Substitutions in a minibinder modelled against Ogataea ATG10

The binder covers a mostly helical surface of the ubiquitin-like-conjugating enzyme ATG10 from Ogataea. This surface combines an aromatic and aliphatic patch near the C-terminus, acidic side chains along its edge, and part of a helix near the N-terminus. The 63-residue minibinder meets it with helices 1 and 3. All structures and binding outcomes described here come from computational prediction, and none is a measurement.

Target sequence: MKENVFENNVAQLAHYIRHKCTNVRTERTVIFALACRDNIQLEIVVFYHQTYAAPLLTFRIWQLQVSDDIETRRLVFDQTLIDKLVTRNGSLRVDRRVDPAITLVDHPVLGKPFYQLHPCQSAQLLEDVALQGPESLEFWWNFYSSVLI

Starting binder sequence: QSPEEQDYRVGQKFAAMARFGPGAVDEEEVEEEEEELLKILNPEDRARFLRHKNAFLKILARQ

In silico complex, binder last:
């Protein structure tokens, strides 16, 4: 996907993300959002990665804790929690052929550790389906976010 | 539930099939939900839904 397709449609994508996320905001061409499930919060960051020539979905996980009426959040880097999230999103009978490629990286924009969904095979698949404009980004979001939320 | 929210939810089920395979959803339930959705979408939103559905099915067929 070309960078200008993403940049020209970032606001419409951010609006679409509100179907599943809260606190959706855009700073320049980067989308920030939160999604809560049970006792965890996903901090989601969507941006255009120039080397991959594709949008990326990146996230961090916060564990929500309540003790004696005090609510706190703890940042968690835990592969078991990732596996549980992926299994629950495919909780119906799953005919697994391809695992999600989720890796921990230094975030190219934020300079902090984030998980990323690796884009390489899906970038080709998204080009092959020939969707255009904001519709291609909405399709991209549905495809990648289905792993997590 | 608004038509926009139903569109998103049914679309997410096709996305799950494309990502995880046909066993990721109850296919009979999805067919029923799609049928009801197509009755309530305006023509432009119906065309968009079908383009996205067909795109997801192309991805599923390649796996």
């Amino acid at each position: 996907m070309k960078e200008n397709v993403f940049e020209n449609n970032v606001a419409q994508l951010a609006h679409y993300i509100r179907h599943k996320c809260t606190n959706v905001r855009t700073e320049r061409t980067v989308i920030f959002a939160l999604a809560c499930r049970d006792n965890i919060q996903l901090e989601i960051v969507v941006f255009y990665h120039q080397t991959y020539a594709a949008p990326l979905l990146t996230f961090r996980i916060w564990q929500l804790q309540v003790s004696d009426d005090i609510e706190t959040r703890r940042l968690v880097f835990d592969q078991t929690l990732i596996d549980k999230l992926v299994t629950r999103n495919g909780s119906l009978r799953v005919d697994r052929r391809v695992d999600p490629a989720i890796t921990l990286v230094d975030h190219p924009v934020l300079g902090k550790p984030f998980y990323q969904l690796h884009p390489c095979q899906s970038a080709q698949l998204l080009e092959d389906v020939a969707l255009q404009g904001p519709e291609s980004l909405e399709f991209w979001w549905n495809f990648y976010s289905s792993v997590l939320i | 539930q608004s038509p926009e929210e139903q569109d998103y939810r049914v679309g997410q089920k096709f996305a799950a099939m494309a990502r995880f395979g046909p066993g990721a959803v109850d296919e009979e339930e999805v067919e029923e939900e799609e049928e009801e959705l197509l009755k309530i979408l305006n023509p432009e939103d119906r065309a968009r839904f079908l383009r996205h559905k067909n795109a997801f099915l192309k991805i599923l067929a390649r796996q």

Each step makes one substitution in the template, meaning the best design so far, and compares the variant with it. The starting binder is the first template.

Step 1. E5Q, near the start of helix 1, leaves computed binding about the same. Binder Glu5 only grazes target His19, whereas the neutral glutamine rests against it and forms a hydrogen bond. Binder Phe20 and Gln63 also pick up contacts with target Val94 and Arg97, respectively. These additions bring no evident benefit, and the template keeps Glu5.

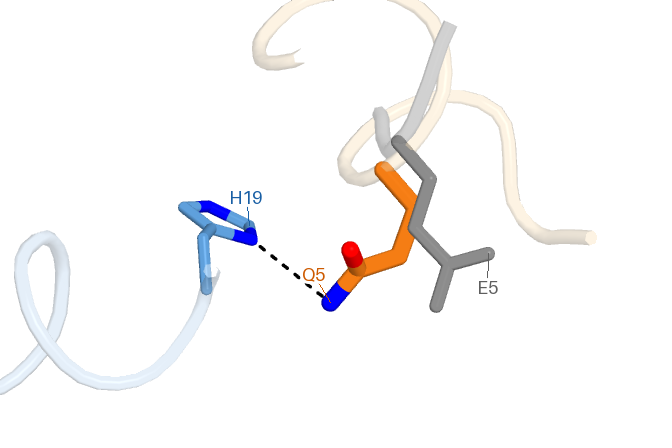
E5Q beside target His19, with the old side chain in gray, the new one in orange and target residues in blue. These views use one predicted model apiece and draw its polar contacts as dashes; a bond that most other predictions lack is treated as absent in the text.

Step 2. With A55D, in helix 3, computed binding goes down sharply. Binder Ala55 sits against target Val129 and Phe139, while the aspartate variant cannot be placed on the target with confidence. Burying a carboxylate against nonpolar side chains costs hydration and offers no compensating partner, which probably contributes, as may the added size. Ala55 stays.

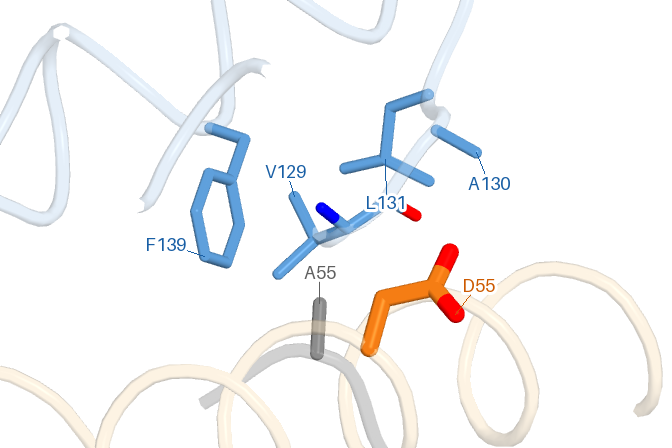
A55D laid onto the template's pose, near target Val129, Leu131 and Phe139.

Step 3. A15L, in helix 1, gives a much poorer predicted binder. Binder Ala15 lies against target Asn142, but leucine contacts Phe143 instead. Binder Tyr8 loses its packing with target Tyr16 and its hydrogen bond to Trp141, though it gains one to Lys20, and binder Gln12 loses its bond to Asn142. The larger side chain seems to disturb the seating of the helix and is not retained.

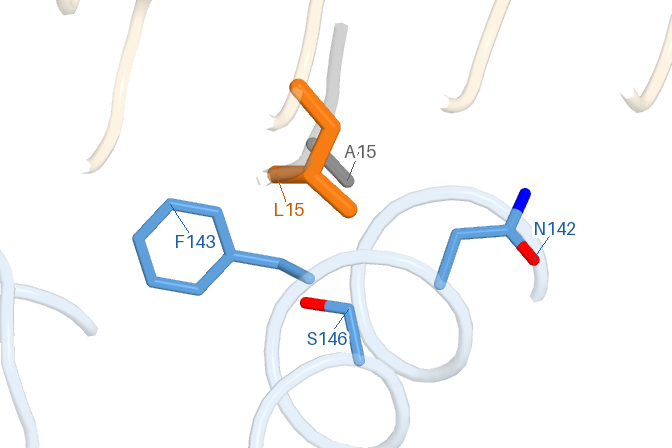
A15L with target Asn142, Phe143 and Ser146.

Step 4. Computed binding goes down steeply with Y8N, in helix 1. The ring of binder Tyr8 lies against target Tyr16, His19 and Lys20, and the residue hydrogen-bonds to Trp141. Asparagine touches His19 and bonds to Tyr16, but gives up the rest, and helix 3 loses contacts with target Glu138 and Phe143. A short amide apparently cannot replace the ring's breadth and reach, so Tyr8 remains.

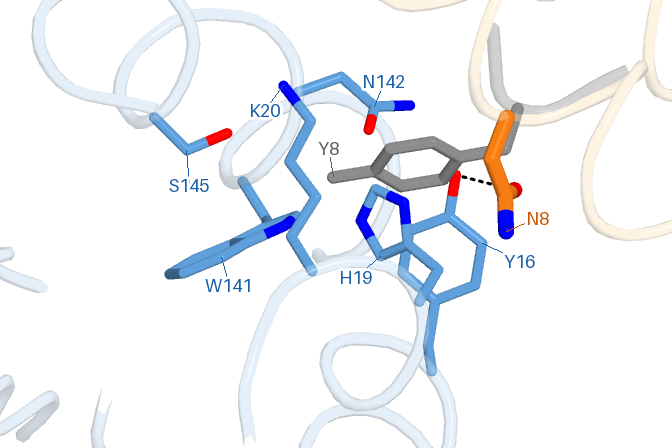
Y8N among target Tyr16, His19, Lys20 and Trp141.

Step 5. The I59P variant, altered late in helix 3, is a far poorer predicted binder. Binder Ile59 nestles among target Leu125, Val129, Phe139 and Phe143; with proline, no reliable arrangement of the complex emerges. Proline lacks the backbone NH that a helix needs, so it may distort the helix as well as remove hydrophobic packing. The template is unchanged.

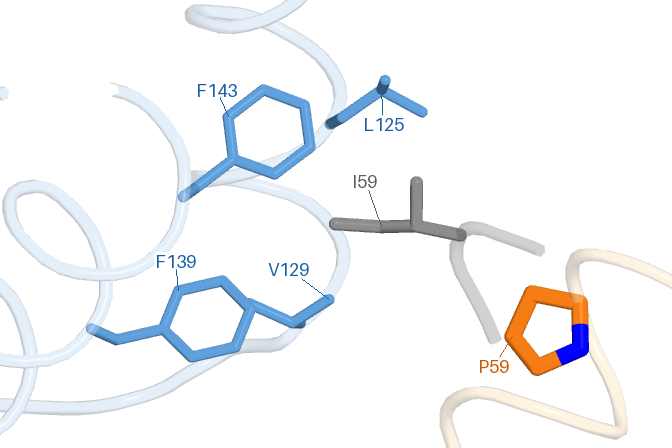
I59P laid onto the template's pose, facing target Leu125, Val129, Phe139 and Phe143.

Step 6. H52M, in helix 3, yields a better predicted binder. Binder His52 contacts target Leu131, Glu135, Glu138 and Phe139, of which methionine keeps Glu138 and Phe139. Binder Ala55 now reaches target Leu131, and binder Lys58 hydrogen-bonds to the backbone of target Asp128. A flexible, nonpolar chain may suit Phe139 better than a polar ring does and let the helix settle. This variant becomes the template.

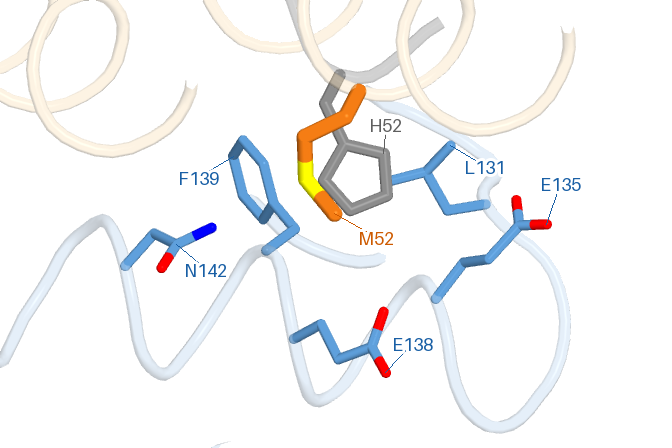
H52M with target Leu131, Glu135, Glu138 and Phe139.

Step 7. F56N, in helix 3, makes computed binding go down by a wide margin. Binder Phe56 is seated against target Phe139, Asn142 and Phe143, and the asparagine variant has no dependable modelled position on the target. The likely cause is the exchange of a large aromatic surface for a small polar group facing the target's rings. Phe56 is kept.

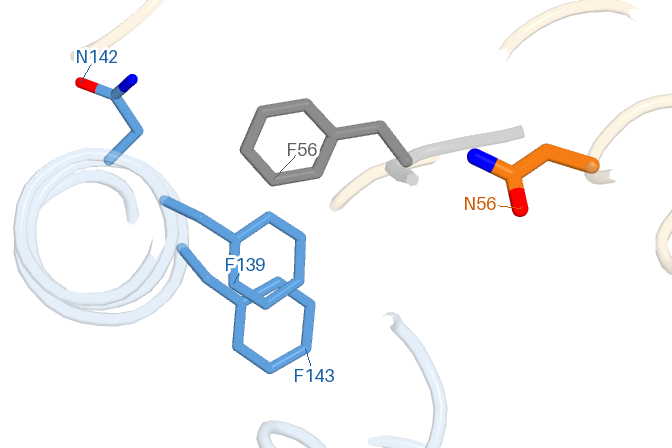
F56N laid onto the template's pose, opposite target Phe139, Asn142 and Phe143.

Step 8. Computed binding goes up with R19Y, in helix 1. Binder Arg19 leans on target Phe143 and Val147 and hydrogen-bonds to the backbones of Val98 and Phe143. Tyrosine forfeits those bonds, keeps the packing and extends it to Val98 and Pro100 in a target loop. These nonpolar surroundings plausibly suit a ring better than a charged group. Tyr19 joins Met52 in the template.

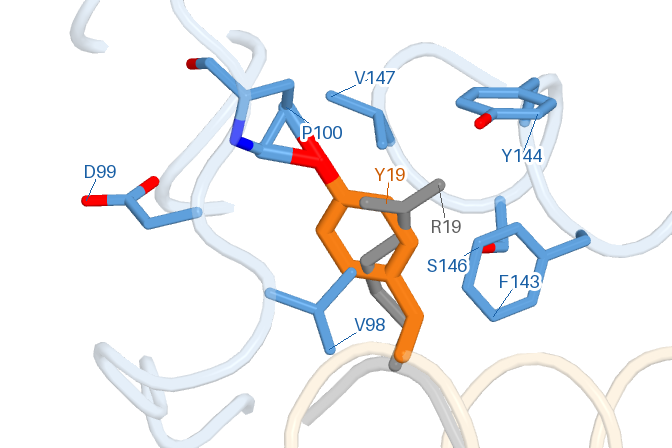
R19Y among target Val98, Pro100, Phe143 and Val147.

Step 9. R51Y, in helix 3, produces a much poorer predicted binder. Binder Arg51 forms a salt bridge with target Glu135. Tyrosine cannot supply that charge and lies against Leu131 instead, while binder Ile59 gains contact with target Phe139. The added packing apparently fails to repay the lost ion pair, and Arg51 stays in place.

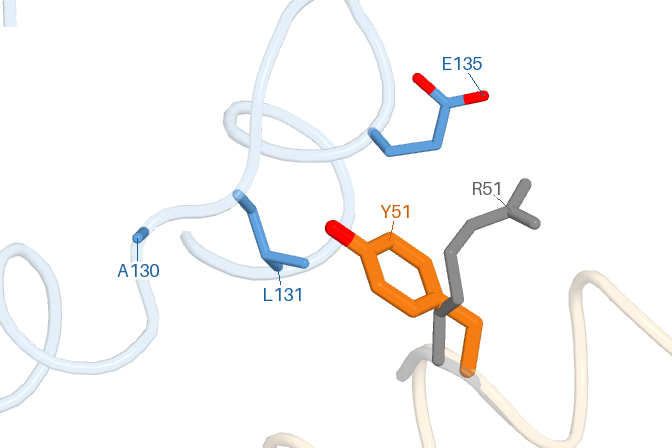
R51Y near target Leu131 and Glu135.

Step 10. The G11L variant, changed in helix 1, is a better predicted binder. Binder Gly11 has no persistent contact with the target, and leucine only brushes target Tyr16 and Asn142. Binder Gln12 gains a hydrogen bond to the backbone of target Ile149, and binder Met52 gains contact with target Glu135. With so little direct packing, the benefit may come partly from leucine's greater tendency to form a helix. Leu11 is carried forward.

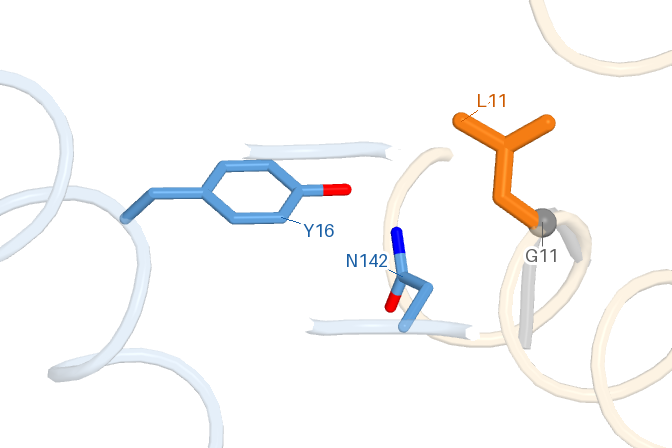
G11L beside target Tyr16 and Asn142.

Step 11. I59S, in helix 3, sends computed binding down. In the current template, binder Ile59 presses against target Leu125 and Val129, whereas serine merely skims Leu125, Phe139 and Phe143. Binder Phe20 also loses contact with target Asn89. Serine probably leaves this hydrophobic patch underfilled, a shortfall that may also apply to proline in step 5. The template retains Ile59.

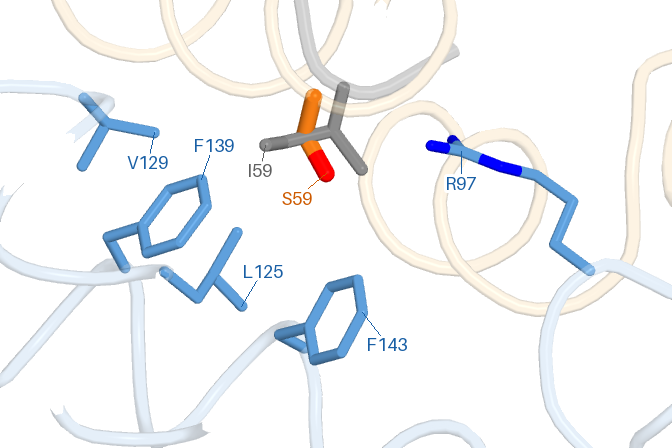
I59S facing target Leu125, Val129, Phe139 and Phe143.

Step 12. After A18G, in helix 1, the design is a far poorer predicted binder. The methyl group of binder Ala18 rests on target Phe143. The glycine variant adopts a different pose, in which this position makes only glancing contact with target Leu92. Loss of the methyl contact and a more flexible helix could both contribute, and the step cannot separate them. Ala18 is retained.

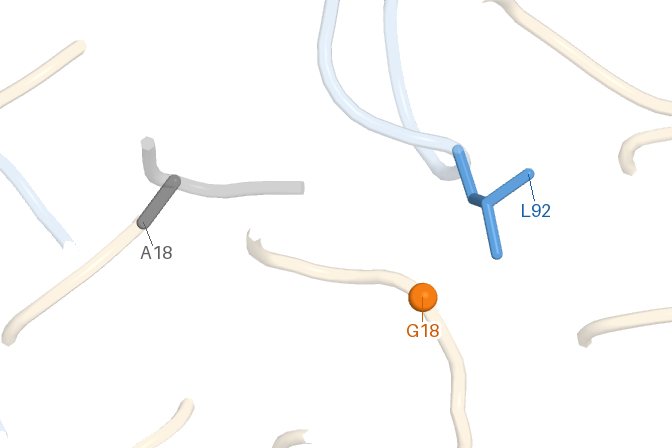
A18G near target Leu92, with the template binder laid onto the variant's pose.

Step 13. Q12R, in helix 1, makes no appreciable difference to computed binding. Arginine preserves the hydrogen bond from binder Gln12 to the backbone of target Ile149, adds one to Ser145, and lies along Lys20, Asn142, Ser145 and Ser146. However, its positive charge comes close to that of target Lys20, and binder Tyr8 loses packing with target Trp141. Gains and costs may cancel, and Gln12 stays.

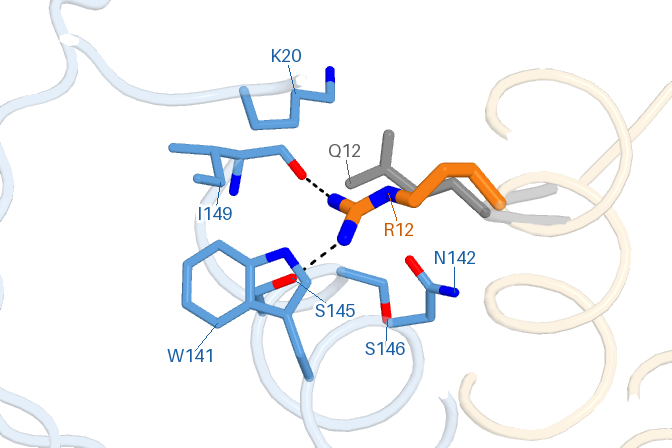
Q12R with target Lys20, Asn142, Ser145, Ser146 and Ile149.

Step 14. Computed binding holds roughly level with A16G, in helix 1. Both alanine and glycine make only marginal contact with target Ser146. Binder Gln12 trades its hydrogen bond to the backbone of target Ile149 for bonds to Asn142 and Ser145. This methyl group seems to contribute little, unlike that of binder Ala18. The template keeps Ala16.

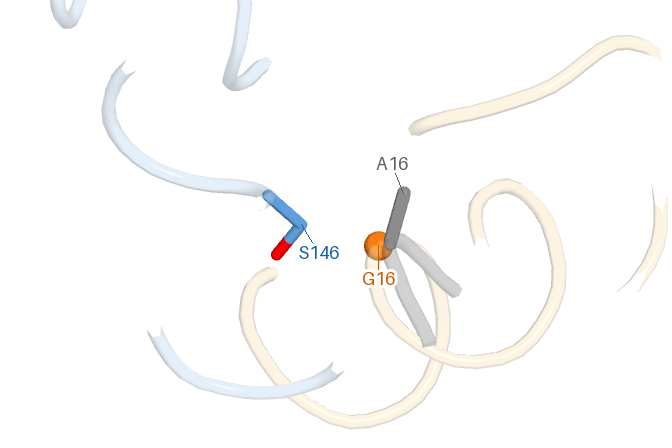
A16G beside target Ser146.

Step 15. R48M, in helix 3, results in a poorer predicted binder. Binder Arg48 lies against target Glu135 and forms a salt bridge with Glu138; methionine keeps only the packing. The salt bridge from binder Arg51 to Glu135 also disappears, as does the contact of binder Ala55 with target Leu131, although binder Phe20 gains target Val86. The positive charge probably helps hold the helix at this acidic edge, and Arg48 remains.

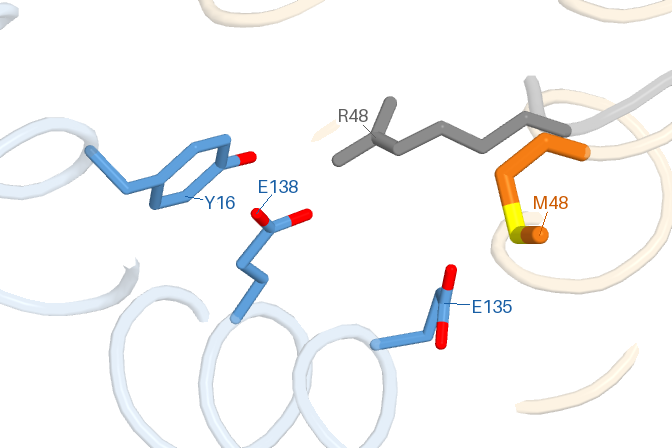
R48M with target Tyr16, Glu135 and Glu138.

Step 16. With K58A, in helix 3, computed binding is essentially unchanged. Binder Lys58 hydrogen-bonds to the backbone of target Asp128, while alanine makes no lasting contact. The bond appears dispensable, perhaps because water competes for it, so it is unlikely by itself to explain the gain in step 6. The substitution is not adopted.

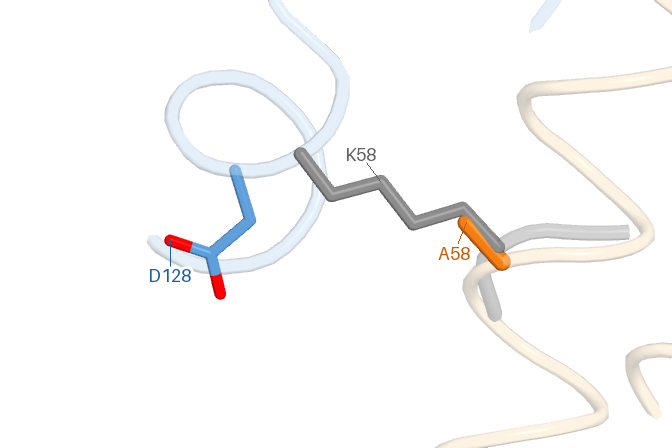
K58A near target Asp128.

Step 17. A55F, in helix 3, makes the design a much poorer predicted binder. Binder Ala55 fits against target Val129, Leu131 and Phe139, but the phenylalanine variant finds no well-defined placement. Since aspartate also fares badly here, limited room is a plausible shared explanation, and hydrophobicity alone is not enough. Ala55 stays.

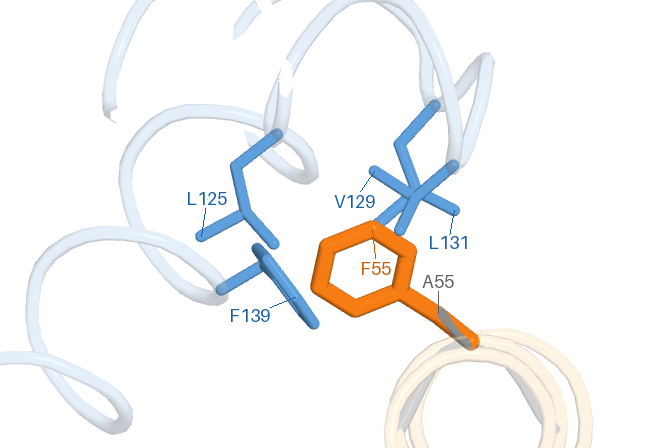
A55F laid onto the template's pose, among target Leu125, Val129, Leu131 and Phe139.

The best design overall is the template from step 10, which carries H52M, R19Y and G11L. It is a far better predicted binder than the starting design, and its interface is modelled with confidence.

Final binder sequence: QSPEEQDYRVLQKFAAMAYFGPGAVDEEEVEEEEEELLKILNPEDRARFLRMKNAFLKILARQ

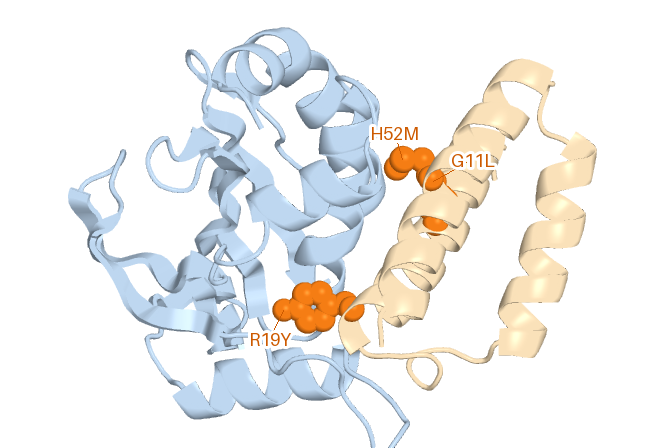
The final complex, with the target in pale blue, the binder in pale orange and side chains that differ from the start as orange spheres.

The predictions favor a binder that covers the hydrophobic patch around target Phe139 and Phe143 with side chains of well-matched size. On binder helix 3, these are a flexible Met52, an aromatic Phe56, and Ile59 against target Leu125 and Val129. On helix 1, they favor Tyr8 against target Tyr16, His19, Lys20 and Trp141, Tyr19 against target Pro100, Phe143 and Val147, and leucine over glycine at position 11. Alanine is preferred to every alternative tried at binder positions 15, 18 and 55, where the fit appears close.

At the acidic edge, the predictions favor positive charge, with binder Arg48 and Arg51 pairing with target Glu138 and Glu135, respectively. Binder Phe20 and Arg62 also meet the target but are untested, while positions 5, 12, 16 and 58 tolerate the substitutions tried. The predictions argue against small polar residues in place of binder Tyr8, Phe56 or Ile59, bulk at positions 15 and 55, negative charge at 55, glycine at 18, proline at 59, and neutral replacements for Arg48 or Arg51.